Mutating a minibinder against the methyltransferase RsmD

The binder covers a patch of RsmD formed mainly by a helix, the loop leading into it, and a second loop that runs from polar residues into a hydrophobic stretch. This target is a 16S rRNA (guanine(966)-N(2))-methyltransferase from the Bacteroidota/Chlorobiota group.

Target sequence: MYSTVPQQDKINIMRIVSGDLKGRRIKEQIPAFIRPTTDKVREAIFNILENHISFDDLIIADICAGTGMLGFEALSRGCKQCFFVDKNIQSVKFIKSTAKLFGIDDKRYIIQKHDALKFLKELKINFPDTQFDVIFTDPPYKANFLNQMVVLINSENLLNKNGIFVAEHDDTEVILFPESWNKISDKTYSITRVEIFRIVGKNY

Starting binder, 74 residues: MSNFEILQAFLENIDPDAPPYDELSERLQQILRRGRAALGGEGNPLDGLSEEDRAELRALQEEAARKARERAAR

Predicted structure:
């Protein structure tokens, strides 16, 4: 999401809201393509998620991760492991330095410099024992990119039963979701829509 | 083949890194926006497609499949 509000007047501080890393901060100059105004949106997302899951023992993916703050928040709240996936090397470097700064055990995260669609398509080959409990994504502005992600996640069964999909996207793009994915939240923040779904098991 | 299966087949036949992804993707989005508009903005866009739009969606899927086969044959 790109704001029309000038960013030059803001302190670029991102803060972990809850969990073992609560209050940890990143006080670095953030590249212009990364939007630091998401702290309130991140808090809102996790307030909703807390009503549906406990993060303990969960495997999380933060796909098109940017700064990785959604994944770091999940790690702070106790998830077992977080995959950070981003095609941009600057995002990958930022995530690596942040994980070290926060002192996060290397076993609790996997960082992939990778195209999101290729990562999803190759997941069963590259990580055959992995299914995700939560997938976060804020994909690039490209028509039907999110639709392609949804199709792959569904057809390859990449979310566990009762897993959660959290998607940020432009409201003008029409996204289609499988009937087995139940919408649990749909909120718009400025020009960005955030939709949250839970996968309902099965038996048809 | 259901409309969702046609959509899935279409999306599996286009490559974001190769032409004509942008053209085919925008044509799909225009079809889906018309379906959404026909339902007043609520519900599944596929339920709002006219018979003409359903035929256009199938034609679009066939075009995507043909181009995917041409790429694979190279």
């Amino acid at each position: 999401m790109y704001s029309t509000v000038p960013q030059q007047d803001k302190i670029n501080i991102m803060r972990i809201v809850s969990g073992d890393l609560k209050g940890r901060r990143i006080k670095e100059q953030i590249p212009a393509f990364i939007r630091p105004t998401t702290d309130k949106v991140r808090e809102a997302i996790f307030n909703i998620l807390e009503n549906h899951i406990s993060f303990d023992d969960l495997i999380i993916a933060d796909i098109c991760a940017g700064t990785g703050m959604l994944g770091f928040e999940a790690l702070s709240r106790g998830c077992k492991q977080c995959f950070f996936v981003d095609k941009n090397i600057q995002s990958v470097k930022f995530i690596k330095s942040t994980a070290k700064l926060f002192g996060i055990d290397d076993k609790r995260y996997i960082i992939q410099k990778h195209d999101a669609l290729k990562f999803l398509k190759e997941l069963k080959i590259n990580f055959p024992d992995t299914q995700f409990d939560v997938i976060f994504t804020d994909p690039p502005y490209k028509a039907n990119f999110l639709n392609q992600m949804v199709v792959l996640i569904n057809s390859e069964n990449l979310l566990n039963k009762n897993g959660i999909f959290v998607a940020e996207h432009d409201d003008t793009e029409v996204i289609l979701f499988p009937e087995s994915w139940n919408k649990i939240s749909d909120k718009t923040y400025s020009i960005t829509r955030v939709e949250i779904f839970r996968i309902v098991g099965k038996n048809y | 083949m259901s409309n969702f299966e046609i959509l899935q087949a279409f999306l599996e036949n286009i490559d974001p890194d190769a032409p004509p992804y942008d053209e085919l993707s925008e044509r799909l989005q225009q079809i889906l926006r018309r379906g959404r508009a026909a339902l007043g903005g609520e519900g599944n866009p596929l339920d709002g497609l006219s018979e003409e739009d359903r035929a256009e969606l199938r034609a679009l899927q066939e075009e995507a499949a043909r181009k995917a086969r041409e790429r694979a044959a190279r």

Nothing here was measured: every structure and every effect on binding is a computed prediction. Each variant adds one mutation to the baseline, the best design so far, and is compared with it.

1. The predicted outcome of Leu7→Ala for engagement of the target is a large loss. Leu7, in the binder's first helix, rests against target Leu176, and with alanine the binder cannot be placed reliably. Shortening the side chain may remove hydrophobic support that this particular sequence needs. The starting design remains the baseline.

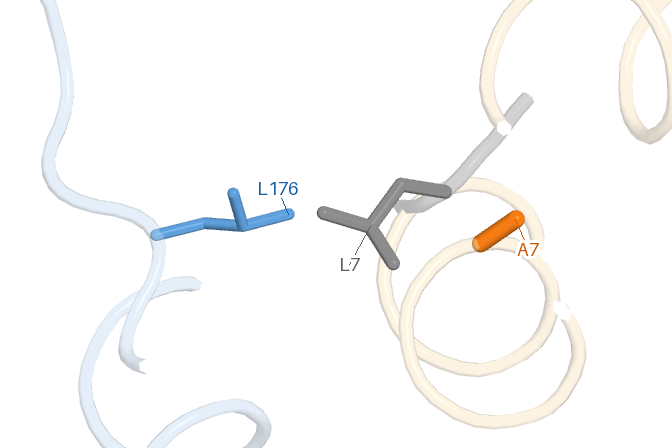
Leu7→Ala beside target Leu176, with the old side chain in gray, the new one in orange and target residues in blue. Here and below, any dashes link polar atoms that lie close in one sampled model; the description keeps to bonds found in a majority of the models.

2. Following Glu23→Pro, the binder is predicted to bind about as strongly as before. Neither residue at this second-helix position makes steady contact with the target. Nearby, binder Tyr21 trades target Lys142 and Ala143 for Tyr141, and binder Asp22 loses its salt bridge to Lys142. Binder Pro20 picks up Lys142 and a backbone hydrogen bond with Ala143, which may compensate. The mutation is not kept.

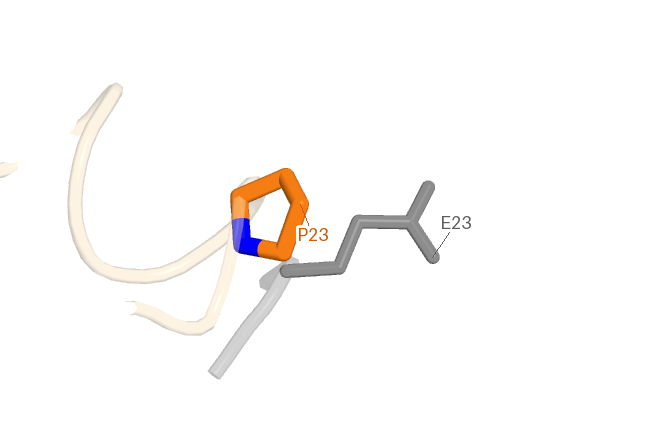
Glu23→Pro, with no target residue close enough to draw.

3. Variant Ser25→Ile behaves in the model as a severely compromised binder. Ser25, in the second helix, sits against target Ala143 and hydrogen-bonds through its backbone to target Asn144. Isoleucine touches both but loses that bond. Binder Leu11 also loses its backbone bond to target Gln148, and binder Tyr21 and Asp22 release Lys142. A branched side chain probably crowds this close approach, and serine stays.

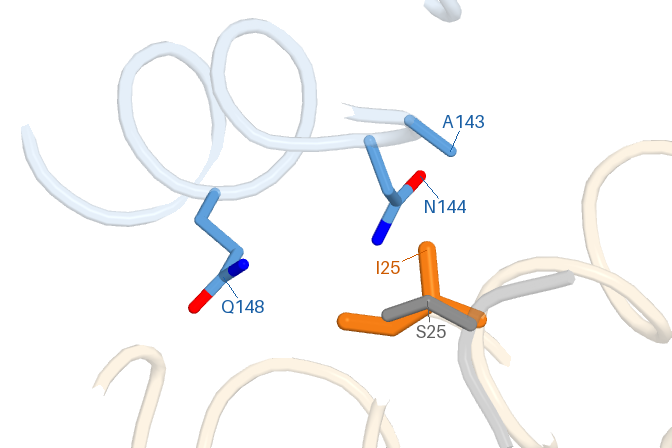
Ser25→Ile with target Ala143, Asn144 and Gln148.

4. Pro16→Leu, compared with the baseline, is predicted to reduce affinity. This binder loop proline nestles among target Leu117, Lys142, Phe145 and Gln148, and leucine reaches all but Leu117. Binder Asp17 takes over the Lys142 salt bridge from Asp22, while Tyr21 loses its hold on target Lys142 and Ala143. Proline's rigid ring may shape the loop in a way leucine cannot, and it is retained.

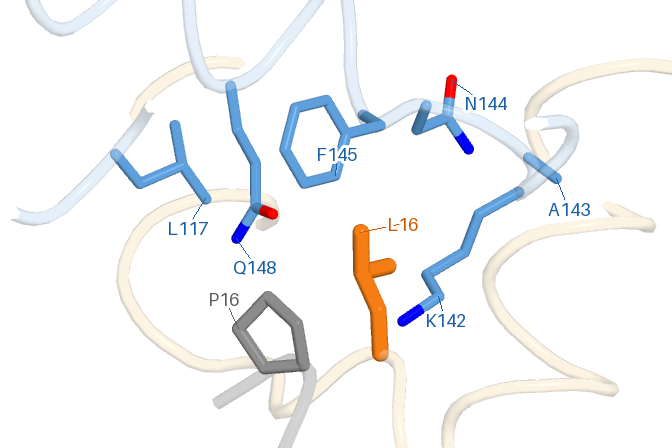
Pro16→Leu among target Leu117, Lys142, Ala143, Asn144, Phe145 and Gln148.

5. The Arg36→Tyr variant is expected to bind the target far worse. Arg36, in the second helix, lies against target Val174 and near target Arg193. Removing that pairing of like charges might look helpful, but tyrosine leaves no trustworthy model of the complex. A flexible chain may fit here where a rigid ring does not. The baseline is unchanged.

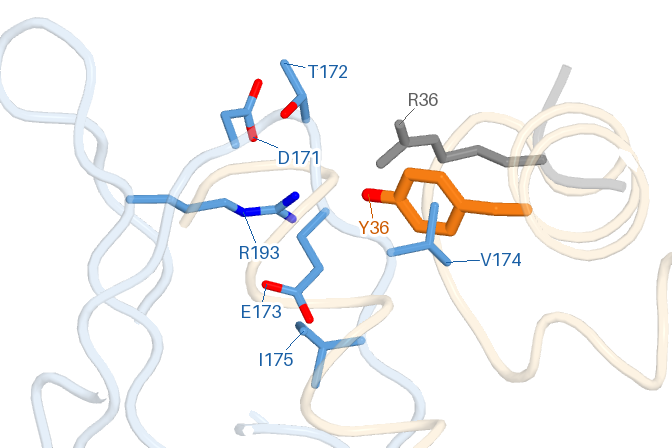
Arg36→Tyr laid onto the earlier design's pose, with target Asp171 through Ile175 and Arg193.

6. The modelled outcome of Tyr21→Gln is essentially no change in binding. In the binder's second helix, tyrosine leans on target Lys142 and hydrogen-bonds to the backbone of Ala143, whereas glutamine contacts target Tyr141. The Asp22 salt bridge disappears, and binder Phe4 gains target Val151. As in variant 2, the contacts around Lys142 appear replaceable. The mutation is not adopted.

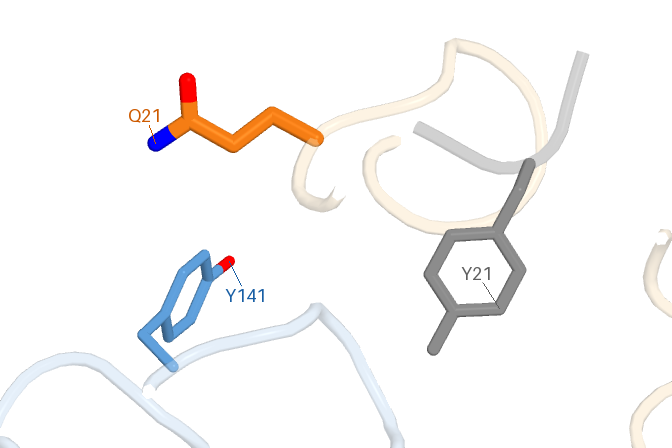
Tyr21→Gln near target Tyr141, with the old binder laid onto the new pose.

7. Following Leu28→Gln, the binder is predicted to bind much more weakly. Leu28, in the second helix, only grazes target Asn144, yet the glutamine variant has no dependable docked position. So light a contact does not explain the loss. Leucine may instead support the binder's own fold, and it stays.

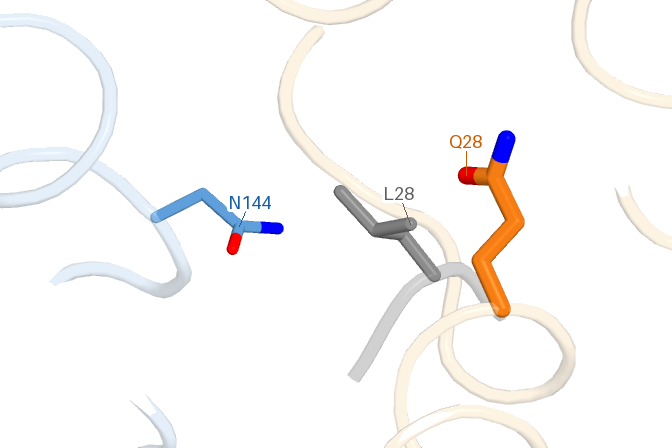
Leu28→Gln laid onto the earlier design's pose, beside target Asn144.

8. Variant Arg33→Ala behaves in the model much like the baseline. This second-helix arginine hydrogen-bonds to the backbone of target Thr172, while alanine just brushes target Val174. Elsewhere, binder Pro16 gains a backbone bond to target Lys142, and binder Tyr21 settles against Ala143. The arginine's bond seems dispensable, but removing it brings no advantage and the baseline stands.

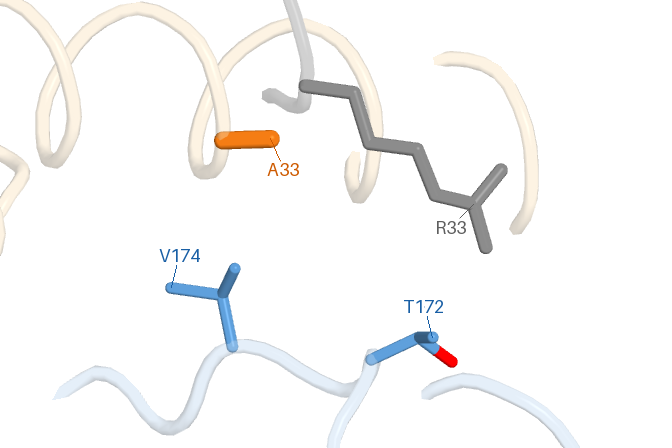
Arg33→Ala with target Thr172 and Val174.

9. Ser25→Asp, compared with the baseline, is predicted to reduce affinity sharply. Aspartate keeps the backbone bond to target Asn144 but loses contact with Ala143. Binder Leu11 again loses its bond to target Gln148, Tyr21 lets go of Lys142 and Ala143, and binder Asp47 comes near the like-charged target Glu179. Both a hydrophobic and a charged replacement cost heavily, suggesting that serine's small size matters. Serine is kept.

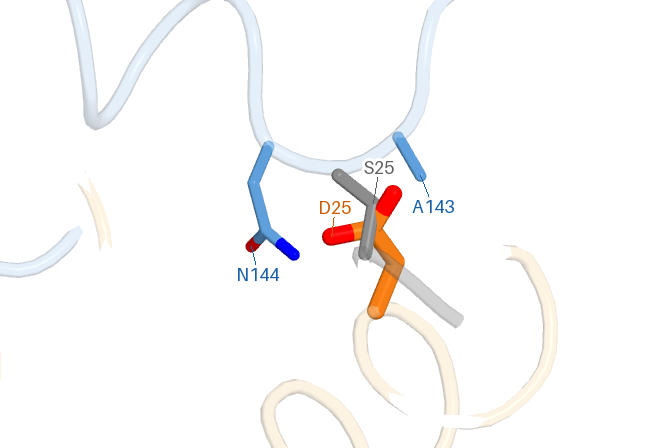
Ser25→Asp with target Ala143 and Asn144.

10. The Gln29→Tyr variant is expected to bind far worse. From the second helix, Gln29 bridges both target loops, hydrogen-bonding to Asn144 and the backbone of Val174 while touching Glu173. Tyrosine gives these up for a bond to the backbone of target Thr172, which binder Arg33 loses. The ring apparently cannot reproduce the amide's bridge, and the mutation is dropped.

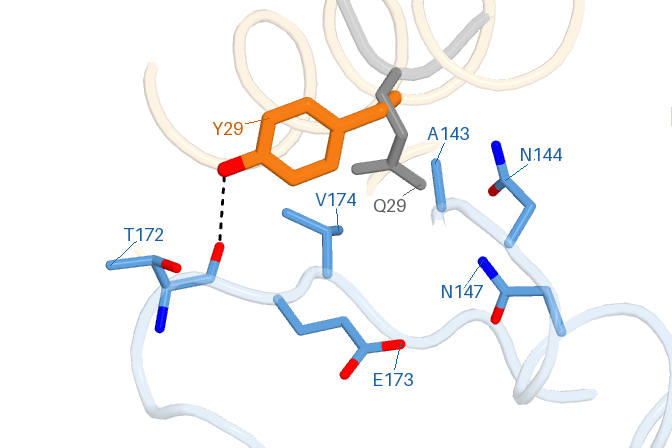
Gln29→Tyr with target Ala143, Asn144, Asn147, Thr172, Glu173 and Val174.

11. The predicted outcome of Asn3→Asp for engagement of the target is an improvement. Neither residue holds a steady target contact, and binder Gln8 even loses touch with target Val151, so the contacts do not explain the gain. One possibility is that a negative charge near the start of the first helix stabilizes it. This variant becomes the baseline.

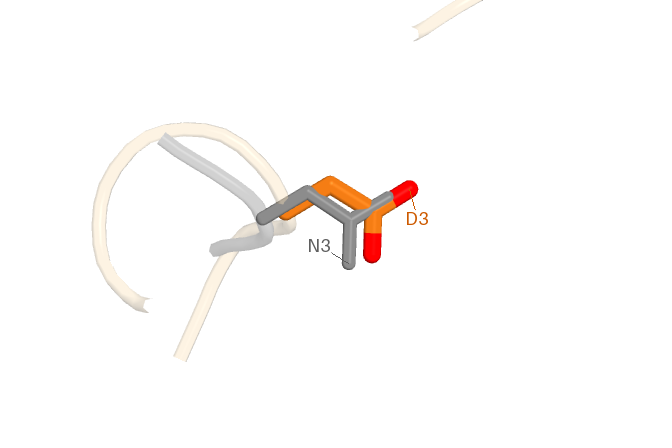
Asn3→Asp, with no target residue within drawing range.

12. Following Gln29→Leu, the binder is predicted to bind more weakly than the new baseline. Leucine touches target Val174 but cannot form glutamine's hydrogen bonds. Binder Ser25 and Leu28 gain contacts with target Asn144, and Gln8 regains Val151. Meanwhile binder Leu11, Ser25 and Pro45 slip from target Asn144, Ala143 and Leu176, respectively. Together with variant 10, this points to the value of the polar bridge, and glutamine stays.

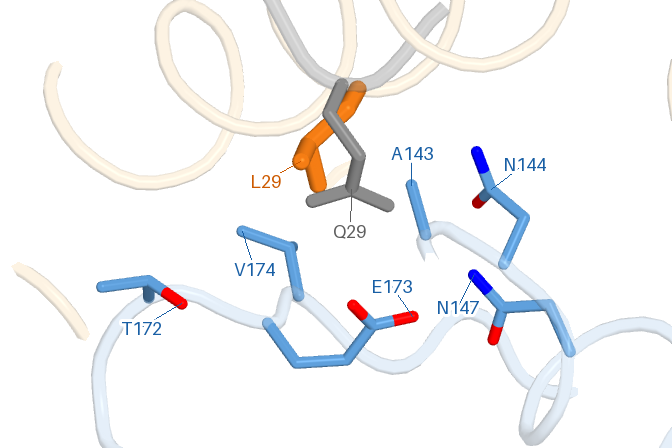
Gln29→Leu with target Ala143, Asn144, Asn147, Thr172, Glu173 and Val174.

13. Variant Pro45→Asn behaves in the model as a binder roughly equivalent to the baseline. This binder loop proline covers target Val174 and Leu176, whereas asparagine only skims Leu176. Binder Phe4 gains target Phe177 and Gln8 regains Val151, perhaps offsetting the loss. The mutation is not carried forward.

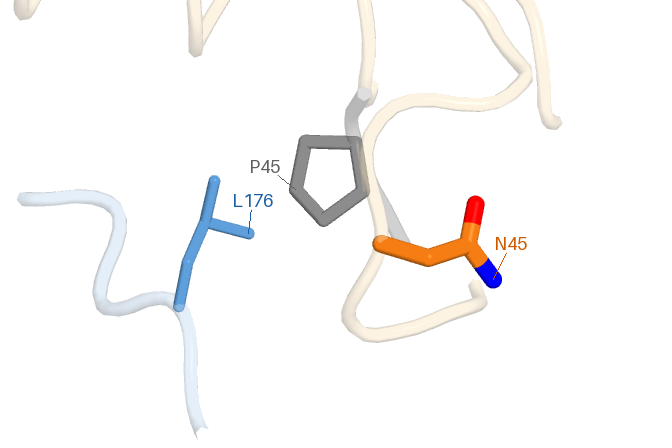
Pro45→Asn beside target Leu176, with the old binder laid onto the new pose.

14. Leu7→Ala, compared with the baseline containing Asp3, is predicted to enhance affinity. Alanine hardly reaches target Leu176, but binder Phe4 gains target Val151 and Phe177, and Gln8 regains Val151. Binder Pro16 and Pro45 lose target Leu117 and Leu176, respectively. The smaller side chain may let the first helix settle differently. Only Asp3 distinguishes this sequence from variant 1, so the mutation's effect depends on its background, perhaps through helix stability. Ala7 joins the baseline.

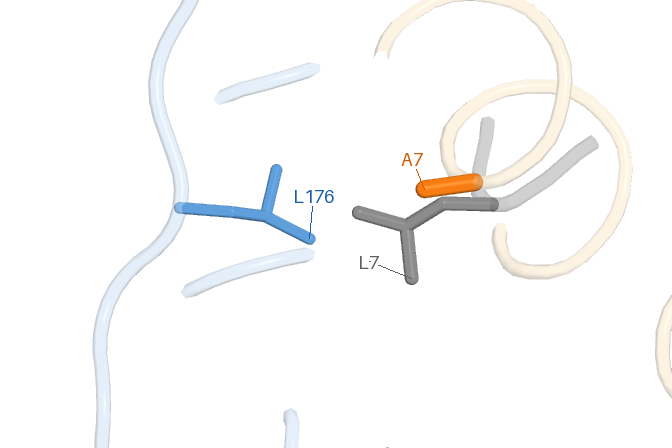
Leu7→Ala in the Asp3 background, beside target Leu176.

15. The Arg36→Tyr variant, now built on Asp3 and Ala7, is expected to bind far worse. Arginine lies against target Val174 near Arg193, and with tyrosine the binder's placement is again uncertain. The ring seems poorly suited to this position in either background, and arginine remains.

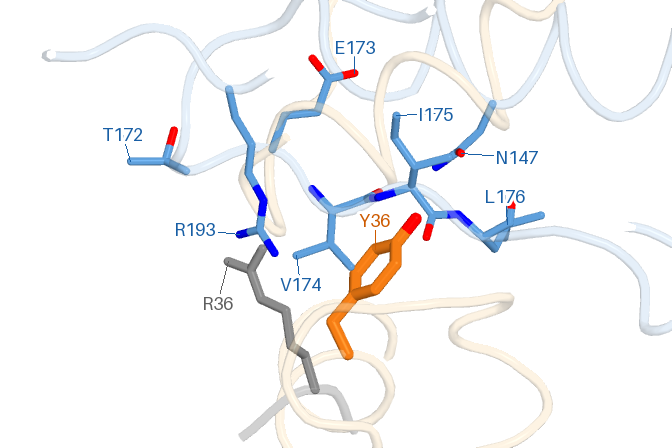
Arg36→Tyr laid onto the earlier design's pose, with target Asn147, Thr172 through Leu176, and Arg193.

The best design is variant 14, carrying Asn3→Asp and Leu7→Ala. It is predicted to bind far better than the starting design, and its interface is modelled with confidence.

Final binder: MSDFEIAQAFLENIDPDAPPYDELSERLQQILRRGRAALGGEGNPLDGLSEEDRAELRALQEEAARKARERAAR

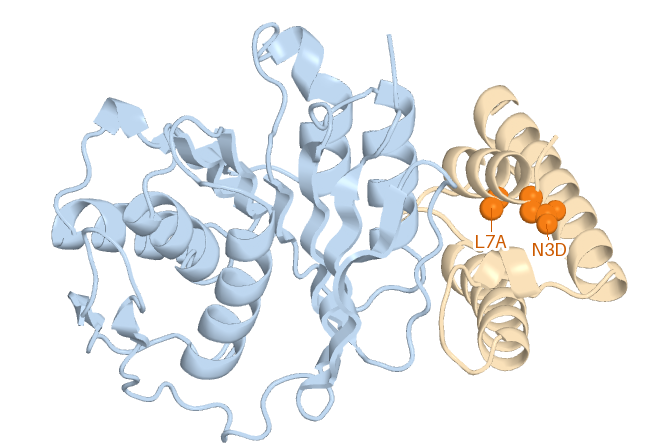
The final complex, with the target pale blue, the binder pale orange and the side chains that differ from the start as orange spheres.

For this target, the predictions favor hydrophobic cover around a precise polar center. Binder Phe4, Leu11, Leu32 and Leu46 cover target Leu176, with Phe4 also reaching Val151, Phe177 and Pro178, although these positions were not varied. At the center, the models prefer a small serine at binder position 25, against target Ala143 and Asn144, and a glutamine at 29 linking target Asn144 to Val174.

They also favor the binder's rigid Pro16, hydrophobic Leu28 and flexible Arg36, along with Asp3 and, only in its company, a small alanine at 7. Binder positions 21, 23, 33 and 45 tolerate the replacements tried. The changes they disfavor are bulk or charge at 25, side chains that break the polar bridge at 29, leucine at 16, glutamine at 28 and tyrosine at 36.